# Reading an interface through substitutions: a minibinder for a Methanobrevibacter regulator

The target is a transcriptional regulator from Methanobrevibacter, or possibly one domain of it: MNISSYRVKVMKTLKDEVKIPTVIVKDCDIVPNHISKVLSELKEVGAVECLNEEAKGRLYGLTDLGDEIVDNLAE

The starting design is a minibinder of 70 residues: MRTRRERRLRRARRFVNFVKRYRRVTAEEEYEDVRDFIQEEYDESYREALEDGNDELEEAVRELKELLAQ

Predicted starting complex, target first:
Amino acid sequence: MNISSYRVKVMKTLKDEVKIPTVIVKDCDIVPNHISKVLSELKEVGAVECLNEEAKGRLYGLTDLGDEIVDNLAE
Amino acid sequence: MRTRRERRLRRARRFVNFVKRYRRVTAEEEYEDVRDFIQEEYDESYREALEDGNDELEEAVRELKELLAQ
Repeated sequence: MNISSYRVKVMKTLKDEVKIPTVIVKDCDIVPNHISKVLSELKEVGAVECLNEEAKGRLYGLTDLGDEIVDNLAE
Repeated sequence: MRTRRERRLRRARRFVNFVKRYRRVTAEEEYEDVRDFIQEEYDESYREALEDGNDELEEAVRELKELLAQ
């Protein structure tokens, strides 16, 4: 398990959901200027994906790997 | 491990959840961009569901259409 507190919160809030960063910040109570870095890190390790990369909105959801990570945390 | 069929169904259902939950709490500009993206995905997925006889995907996509209409 290589996830910081913010990374864990973000992945848990995306379980069975897709969200834009504004909603993630609100739901996880994360300092807003950290969300871009957290999402980038989760994307780099393959845990989250951006579903609409070519659009203005940044819609994020868990990958299959991200689902597996969250499921193991929620045991 | 999910098949392609299962992944498409999962994606459609997550879009349904997004529209239901966040229609009114997301800033209108951000919601419009996401709505337009989901609308394009709906058109493609609906055709595929009909061709493949995927009743579960067809049901999810039909619900999404109703939600996007209002």

The site centres on two target loops, one carrying Asp16, Glu17, Val18, Lys19 and Ile20, the other Lys56, Arg58 and Leu59, with Leu51 nearby. A helix bearing Thr22, Val23 and Asp27 lines one edge, and the acidic Asp64 and Asp67 mark another. The binder meets this surface mainly with its first two helices.

Every structure and outcome here is a computer prediction, with nothing measured in the laboratory. Each step alters the working design, the best so far, and is judged against it.

## E30S

Is predicted binding better after E30S, or not? It is worse. The binder's Glu30, in the second helix, rests against the target's Ile20 and hydrogen-bonds to its Thr22. The serine variant cannot be placed reliably, so its contacts are unknown, but serine is probably too short to do both jobs. Glu30 stays.

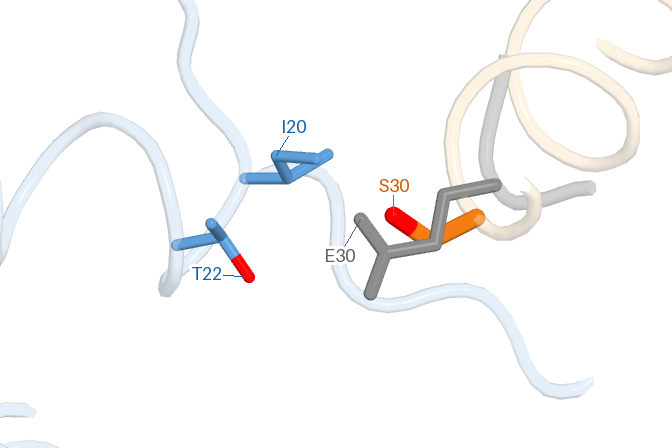
E30S beside the target's Ile20 and Thr22, with the old side chain gray, the new one orange and target residues blue. The close-ups each come from a single predicted structure, whose polar contacts are dashed; the text follows the consensus of the predictions, so the two can differ.

## V25R

Does V25R hurt the binder's predicted binding? No, it helps. Val25, in the binder's first helix, has no lasting contact with the target, whereas the long, positive arginine reaches the target's Asp27 and forms a salt bridge. The binder's Phe18 also gains contact with the target's Ile20, and its Tyr22 with the target's Glu17. The new charge pair may help seat this end of the helix. V25R joins the working design.

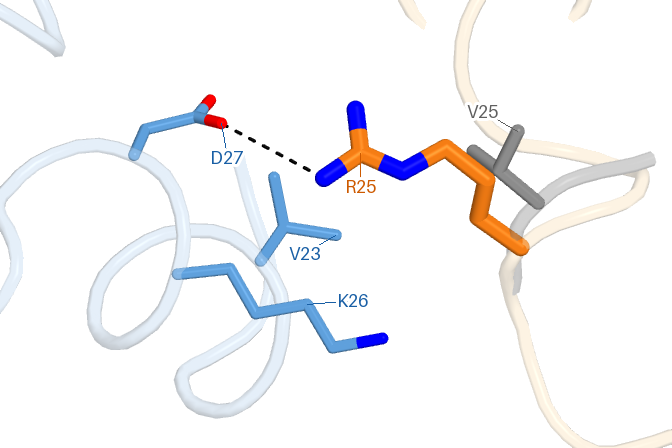
V25R with the target's Val23, Lys26 and Asp27.

## R14L

What is the best estimate for R14L: does it strengthen, weaken or preserve binding? It roughly preserves it, by this estimate. In the first helix, the binder's Arg14 lies along the target's Asp16, Glu17 and Val18 and hydrogen-bonds to the backbone of Leu62. Leucine keeps the packing but loses that bond, and the binder's Arg10 loses its own bond to Leu62. The arginine's hydrocarbon stem may therefore matter more than its charged tip. With nothing gained, Arg14 remains.

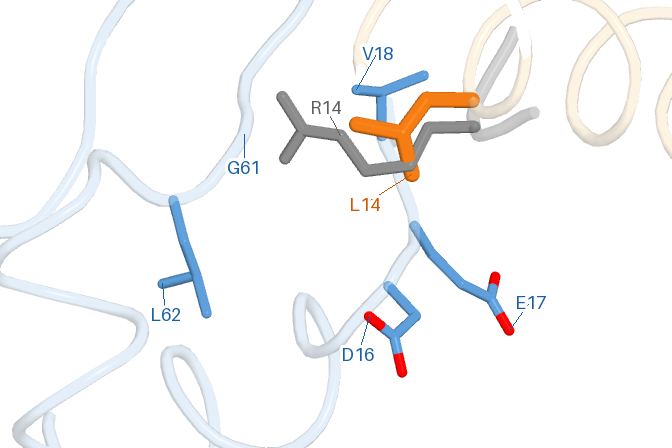
R14L with the target's Asp16, Glu17, Val18 and Leu62.

## V34W

Will V34W let the binder engage the target more strongly? No, less strongly, according to the prediction. Valine and tryptophan both touch the target's Leu59 from the second helix. With tryptophan, however, the binder's Phe18 loses the target's Ile20 and its Tyr22 loses Glu17. The bulky ring seems to disturb its neighbours without finding a new partner, and Val34 is retained.

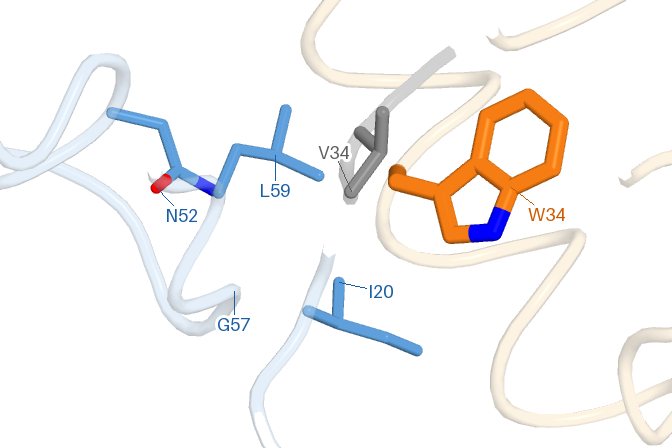
V34W with the target's Ile20, Asn52 and Leu59.

## R2V

Is the computed effect of R2V on affinity positive, negative or null? Essentially null. Arg2, in the binder's opening loop, forms salt bridges with the target's Asp64 and Asp67, while valine merely leans on Asp64. The binder's Arg14 picks up salt bridges to the target's Asp16 and Asp67, although it and Arg10 lose their hydrogen bonds to Leu62. These exchanges may cancel out. The working design keeps Arg2.

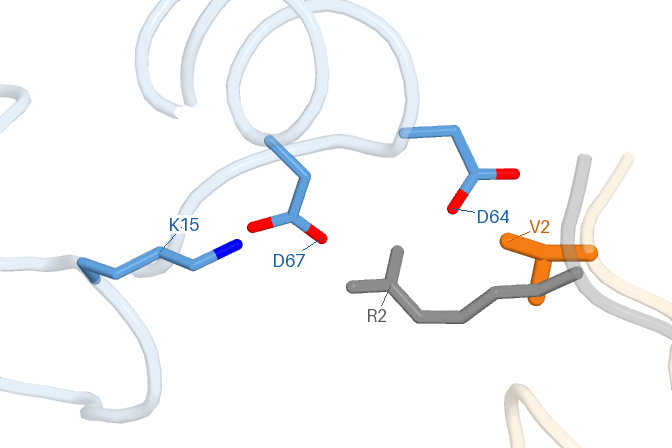
R2V with the target's Lys15, Asp64 and Asp67.

## Y22N and F37R

Do Y22N and F37R give better predicted affinity than the working design has? No, far poorer. The binder's Tyr22, in the first helix, spreads across the target's Glu17, Lys19 and Val23 and hydrogen-bonds to Glu17. Its Phe37, in the second, covers the target's Leu51 and Asn52. With both rings replaced by polar side chains, no dependable binding arrangement emerges. Either loss could be responsible, and neither substitution is kept.

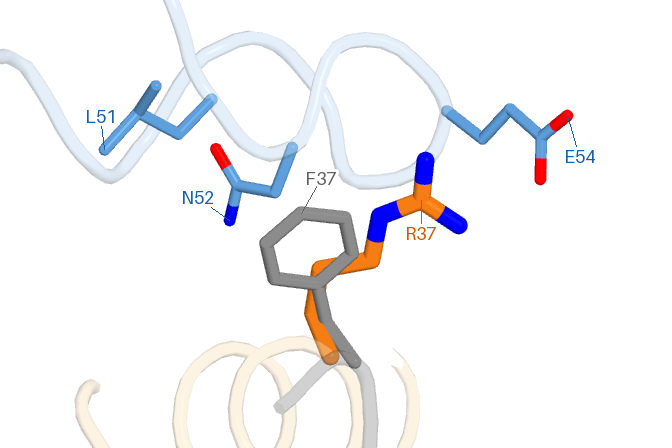
F37R with the target's Leu51, Asn52 and Glu54.

## N17T and A27T

With N17T and A27T together, is modelled binding better or not? Better, yes. The binder's Asn17, in the first helix, only grazes the target's Asp16, whereas threonine settles against Glu17. Binder position 27, in the loop between the helices, has no consistent target contact as alanine or threonine. The new packing is a plausible cause, but an effect on the loop is also possible, so the credit cannot be divided. Both are carried forward.

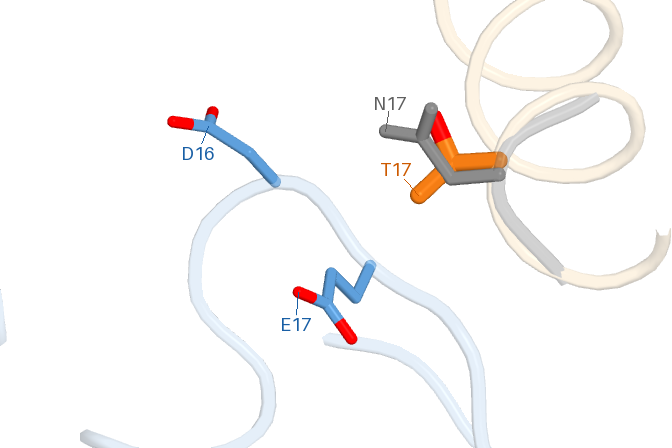
N17T with the target's Asp16 and Glu17.

## R21K

Does R21K harm binding in the model? No, binding is essentially unchanged. From the first helix, the binder's Arg21 forms a salt bridge with the target's Glu17, and lysine does the same, as its positive charge allows. An extra salt bridge between the binder's Asp33 and the target's Lys56 brings no clear benefit. Arg21 stays in the working design.

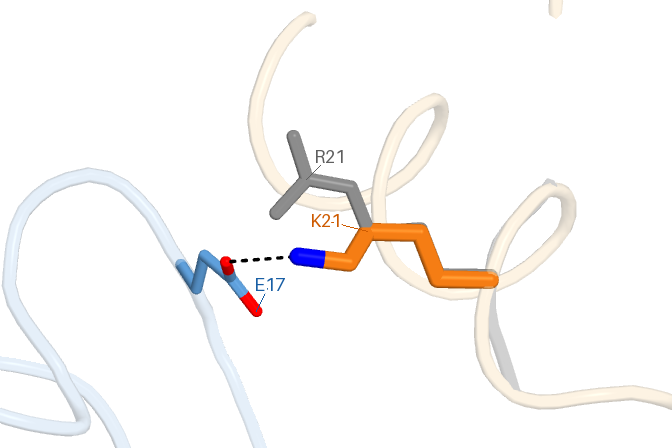
R21K with the target's Glu17.

## R14K and E30N

Are R14K and E30N expected to strengthen, weaken or preserve binding? They weaken it greatly, by this estimate. The binder's Arg14 lies over the target's Asp16 to Val18, and its Glu30 touches the target's Ile20 and Thr22, hydrogen-bonding to the latter. The variant has no trustworthy placement. Since position 14 tolerates leucine and position 30 suffers with serine, suspicion falls on the shorter, uncharged Asn30, though this pair cannot establish that. Both are dropped.

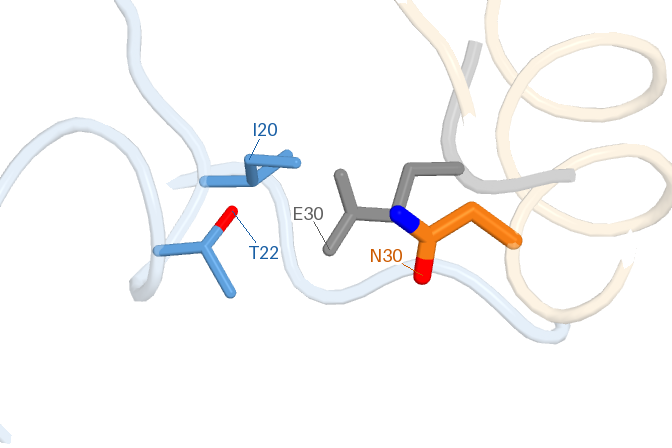
E30N with the target's Ile20 and Thr22, the variant laid onto the earlier design's pose.

## R11N

Will R11N give the binder a stronger predicted hold on the target? Yes, a stronger one. Arginine and asparagine at this first-helix position both just brush the target's Leu51, so the contacts do not explain the gain. R11N enters the working design.

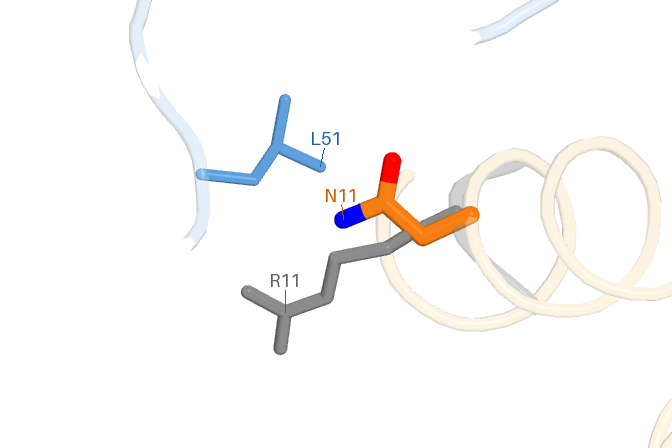
R11N with the target's Leu51.

## Y22Q

Does Y22Q have a positive, negative or null effect on predicted affinity? Negative. Glutamine still touches the target's Lys19 and finds a hydrogen bond to the backbone of Val18, but gives up the tyrosine's contacts with Glu17 and Val23. The binder's Phe18 also loses the target's Lys19 and Ile20, and its Glu30 loses the bond to the target's Thr22. A slim polar chain apparently cannot support its neighbours as the broad ring does. Tyr22 is kept.

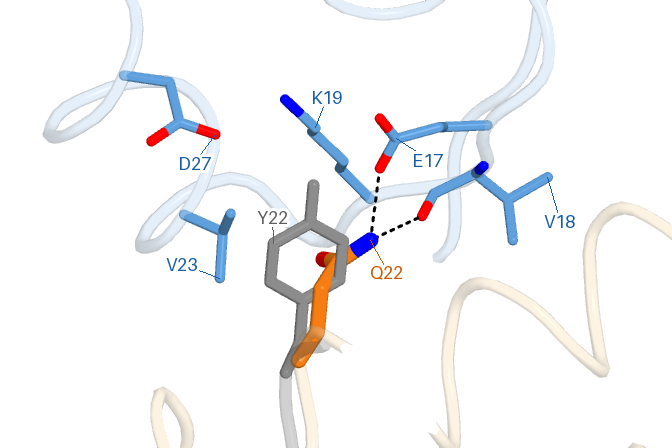
Y22Q with the target's Glu17, Val18, Lys19 and Val23.

## Y22K

Does Y22K offer better computed affinity than the working design? No, much poorer. Lysine holds none of the tyrosine's contacts and makes no stable ones of its own. The binder's Phe15 loses the target's Leu59, its Phe18 loses Lys19 and Ile20, and its Arg25 ends up near the like-charged target Lys19. Removing the ring while adding positive charge here probably compounds the damage. Tyr22 again stays.

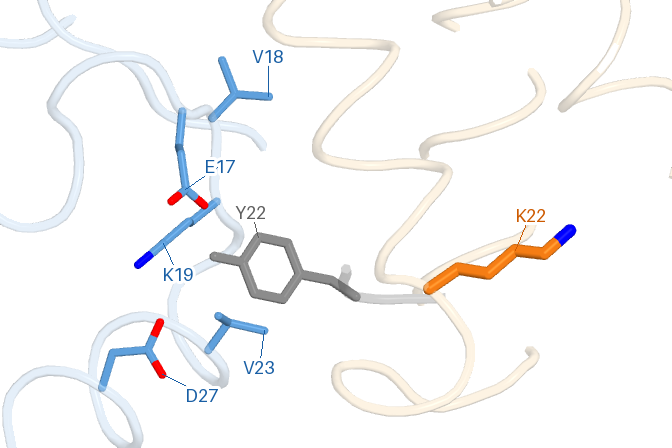
Y22K with the target's Glu17, Lys19, Val23 and Asp27.

## N11F

Is binding predicted to be better after N11F, or not? It is worse. Phenylalanine makes fuller contact than the binder's Asn11, lying against the target's Val18 and Leu51, and the binder's Arg7 and Arg14 gain salt bridges to the target's Glu49 and Asp67. Yet the binder's Arg2 loses contacts with Asp64 and Asp67. That may contribute, though R2V suggests Arg2 is replaceable, so the cause is uncertain. Asn11 remains.

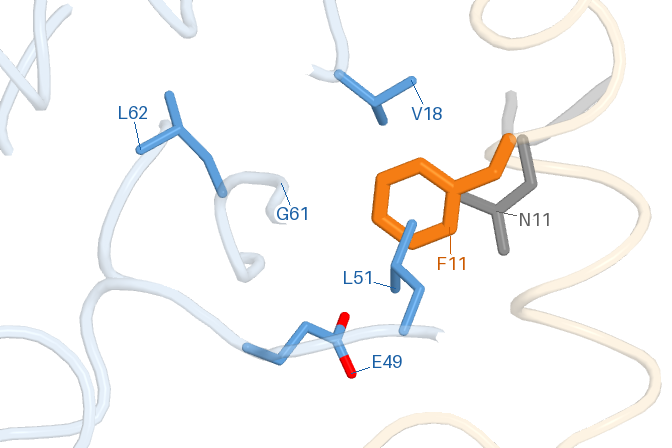
N11F with the target's Val18, Glu49 and Leu51.

## R25L and E30A

Do R25L and E30A hurt modelled binding? Yes, badly. In the binder, Leu25 gives up the salt bridge to the target's Asp27 and only skims Val23. Ala30 cannot hydrogen-bond to the target's Thr22 and hardly reaches Ile20, while the binder's Phe18 loses Lys19 and Ile20. Two polar anchors vanish together, and earlier steps suggest that both matter, but their shares are unknown. Neither substitution is adopted.

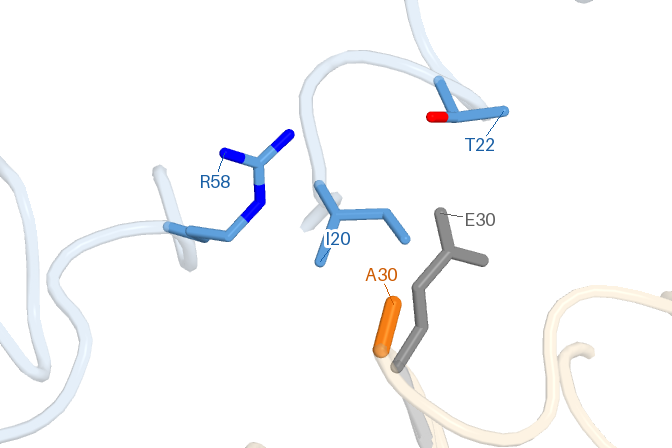
E30A with the target's Ile20, Thr22 and Arg58.

## R21Q

Would R21Q be expected to strengthen, weaken or preserve binding? It weakens it, by this estimate. Neutral glutamine cannot form the salt bridge with the target's Glu17 and scarcely meets that residue. The binder's Tyr22 loses its hydrogen bond to Glu17, and its Phe18 loses the target's Lys19 and Ile20. Since lysine is tolerated here, positive charge looks like the important property. The substitution is set aside.

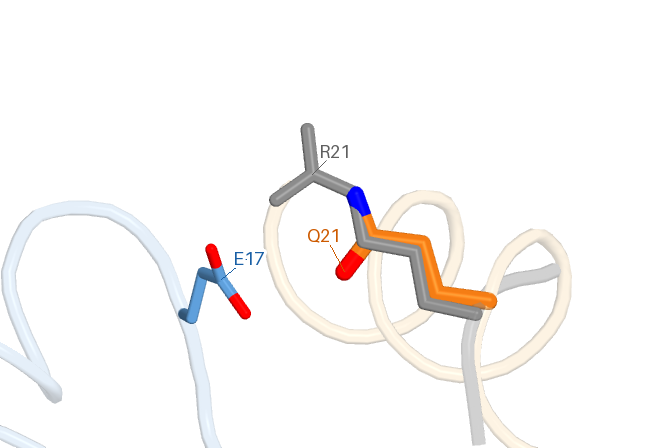
R21Q with the target's Glu17.

## N11T

Will N11T make the binder engage more strongly in the model? No, less strongly. Threonine, like asparagine, has only glancing contact with the target's Leu51. The binder's Arg14 loses its hydrogen bond to the Leu62 backbone, but earlier variants lose that bond at no apparent cost. Threonine's branched side chain may suit the helix less well, though that is only a guess. Asn11 is retained.

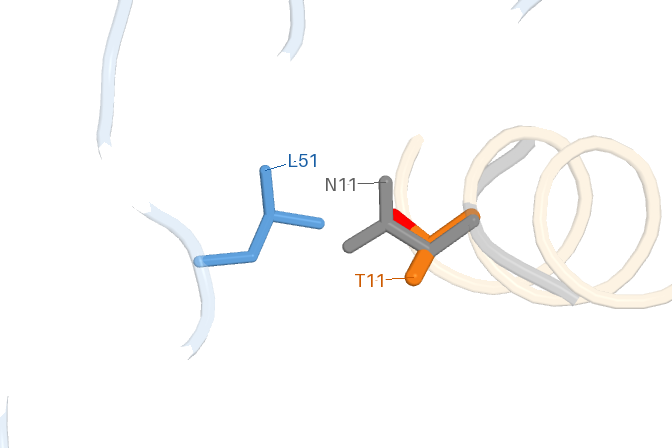
N11T with the target's Leu51.

## D33W

Is the predicted effect of D33W on affinity positive, negative or null? Negative. The binder's Asp33, in the second helix, touches the target's Lys56, and tryptophan extends that contact to Gly57 and Arg58. The wider footprint comes at the price of a negative charge beside two positive target residues, which may be the more valuable feature. Asp33 stays.

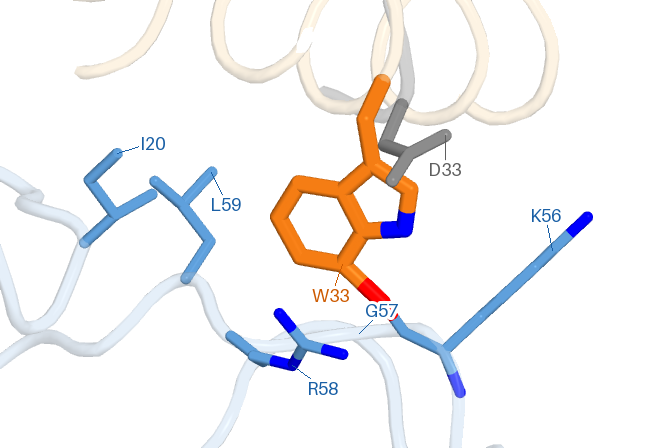
D33W with the target's Lys56, Gly57 and Arg58.

## R21K with Asn11 in place

Does R21K give better predicted affinity than the working design, which now carries Asn11? Yes, better affinity. Lysine keeps the salt bridge to the target's Glu17 and also lies closely against that residue. The binder's Arg7 gains a salt bridge to the target's Glu49, but this also appears with N11F and R21Q, so it is no guarantee of improvement. As R21K is neutral in the earlier design, its benefit may depend on the background. It is carried forward.

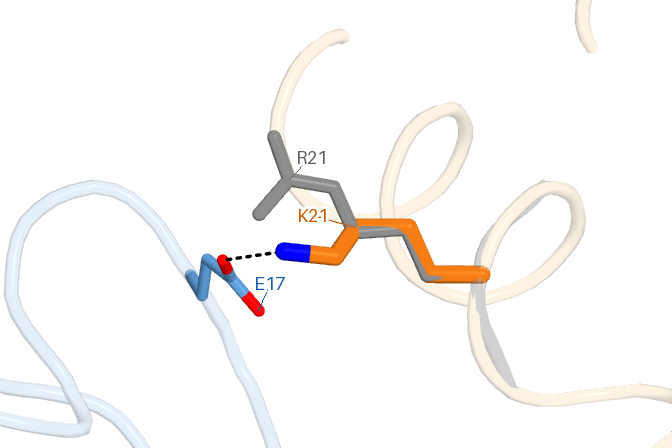
R21K with the target's Glu17.

## The resulting design

The best design overall carries R11N, N17T, R21K, V25R and A27T, and is predicted to bind far better than the start, with a confidently modelled interface: MRTRRERRLRNARRFVTFVKKYRRRTTEEEYEDVRDFIQEEYDESYREALEDGNDELEEAVRELKELLAQ

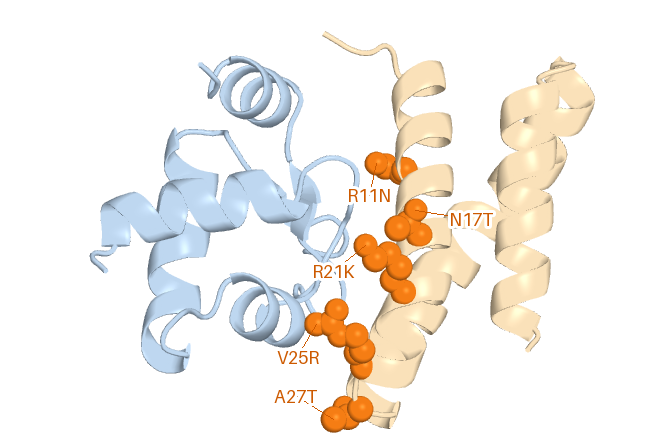
The whole final complex, with the target pale blue, the binder pale orange and the side chains that differ from the start as orange spheres.

## What this target wants from a binder

The predictions favor a nonpolar centre, where the binder's Phe15, Phe18, Val34 and Phe37 together cover the target's Val18, Ile20, Leu51 and Leu59. The phenylalanines are never tested singly, but several designs with weaker predicted binding lose the contact between Phe18 and Ile20. Beside this centre, binder position 22 does best with tyrosine's ring spanning the target's Glu17, Lys19 and Val23.

Around the rim, they favor matched polar partners: a positive residue at binder position 21 for the target's Glu17, arginine at 25 for Asp27, glutamate at 30 for Ile20 and Thr22, and aspartate at 33 near Lys56 and Arg58. Asparagine is the preferred residue tried at binder position 11, for unclear reasons, and the threonines at 17 and 27 are supported only as a pair. Positions 2 and 14 tolerate valine and leucine, respectively.

The changes to avoid, by these predictions, are shortening Glu30, replacing Tyr22 with a flexible polar side chain, neutralizing position 21, and adding large rings at 11, 33 or 34, where extra bulk fares worse even when it touches more of the target.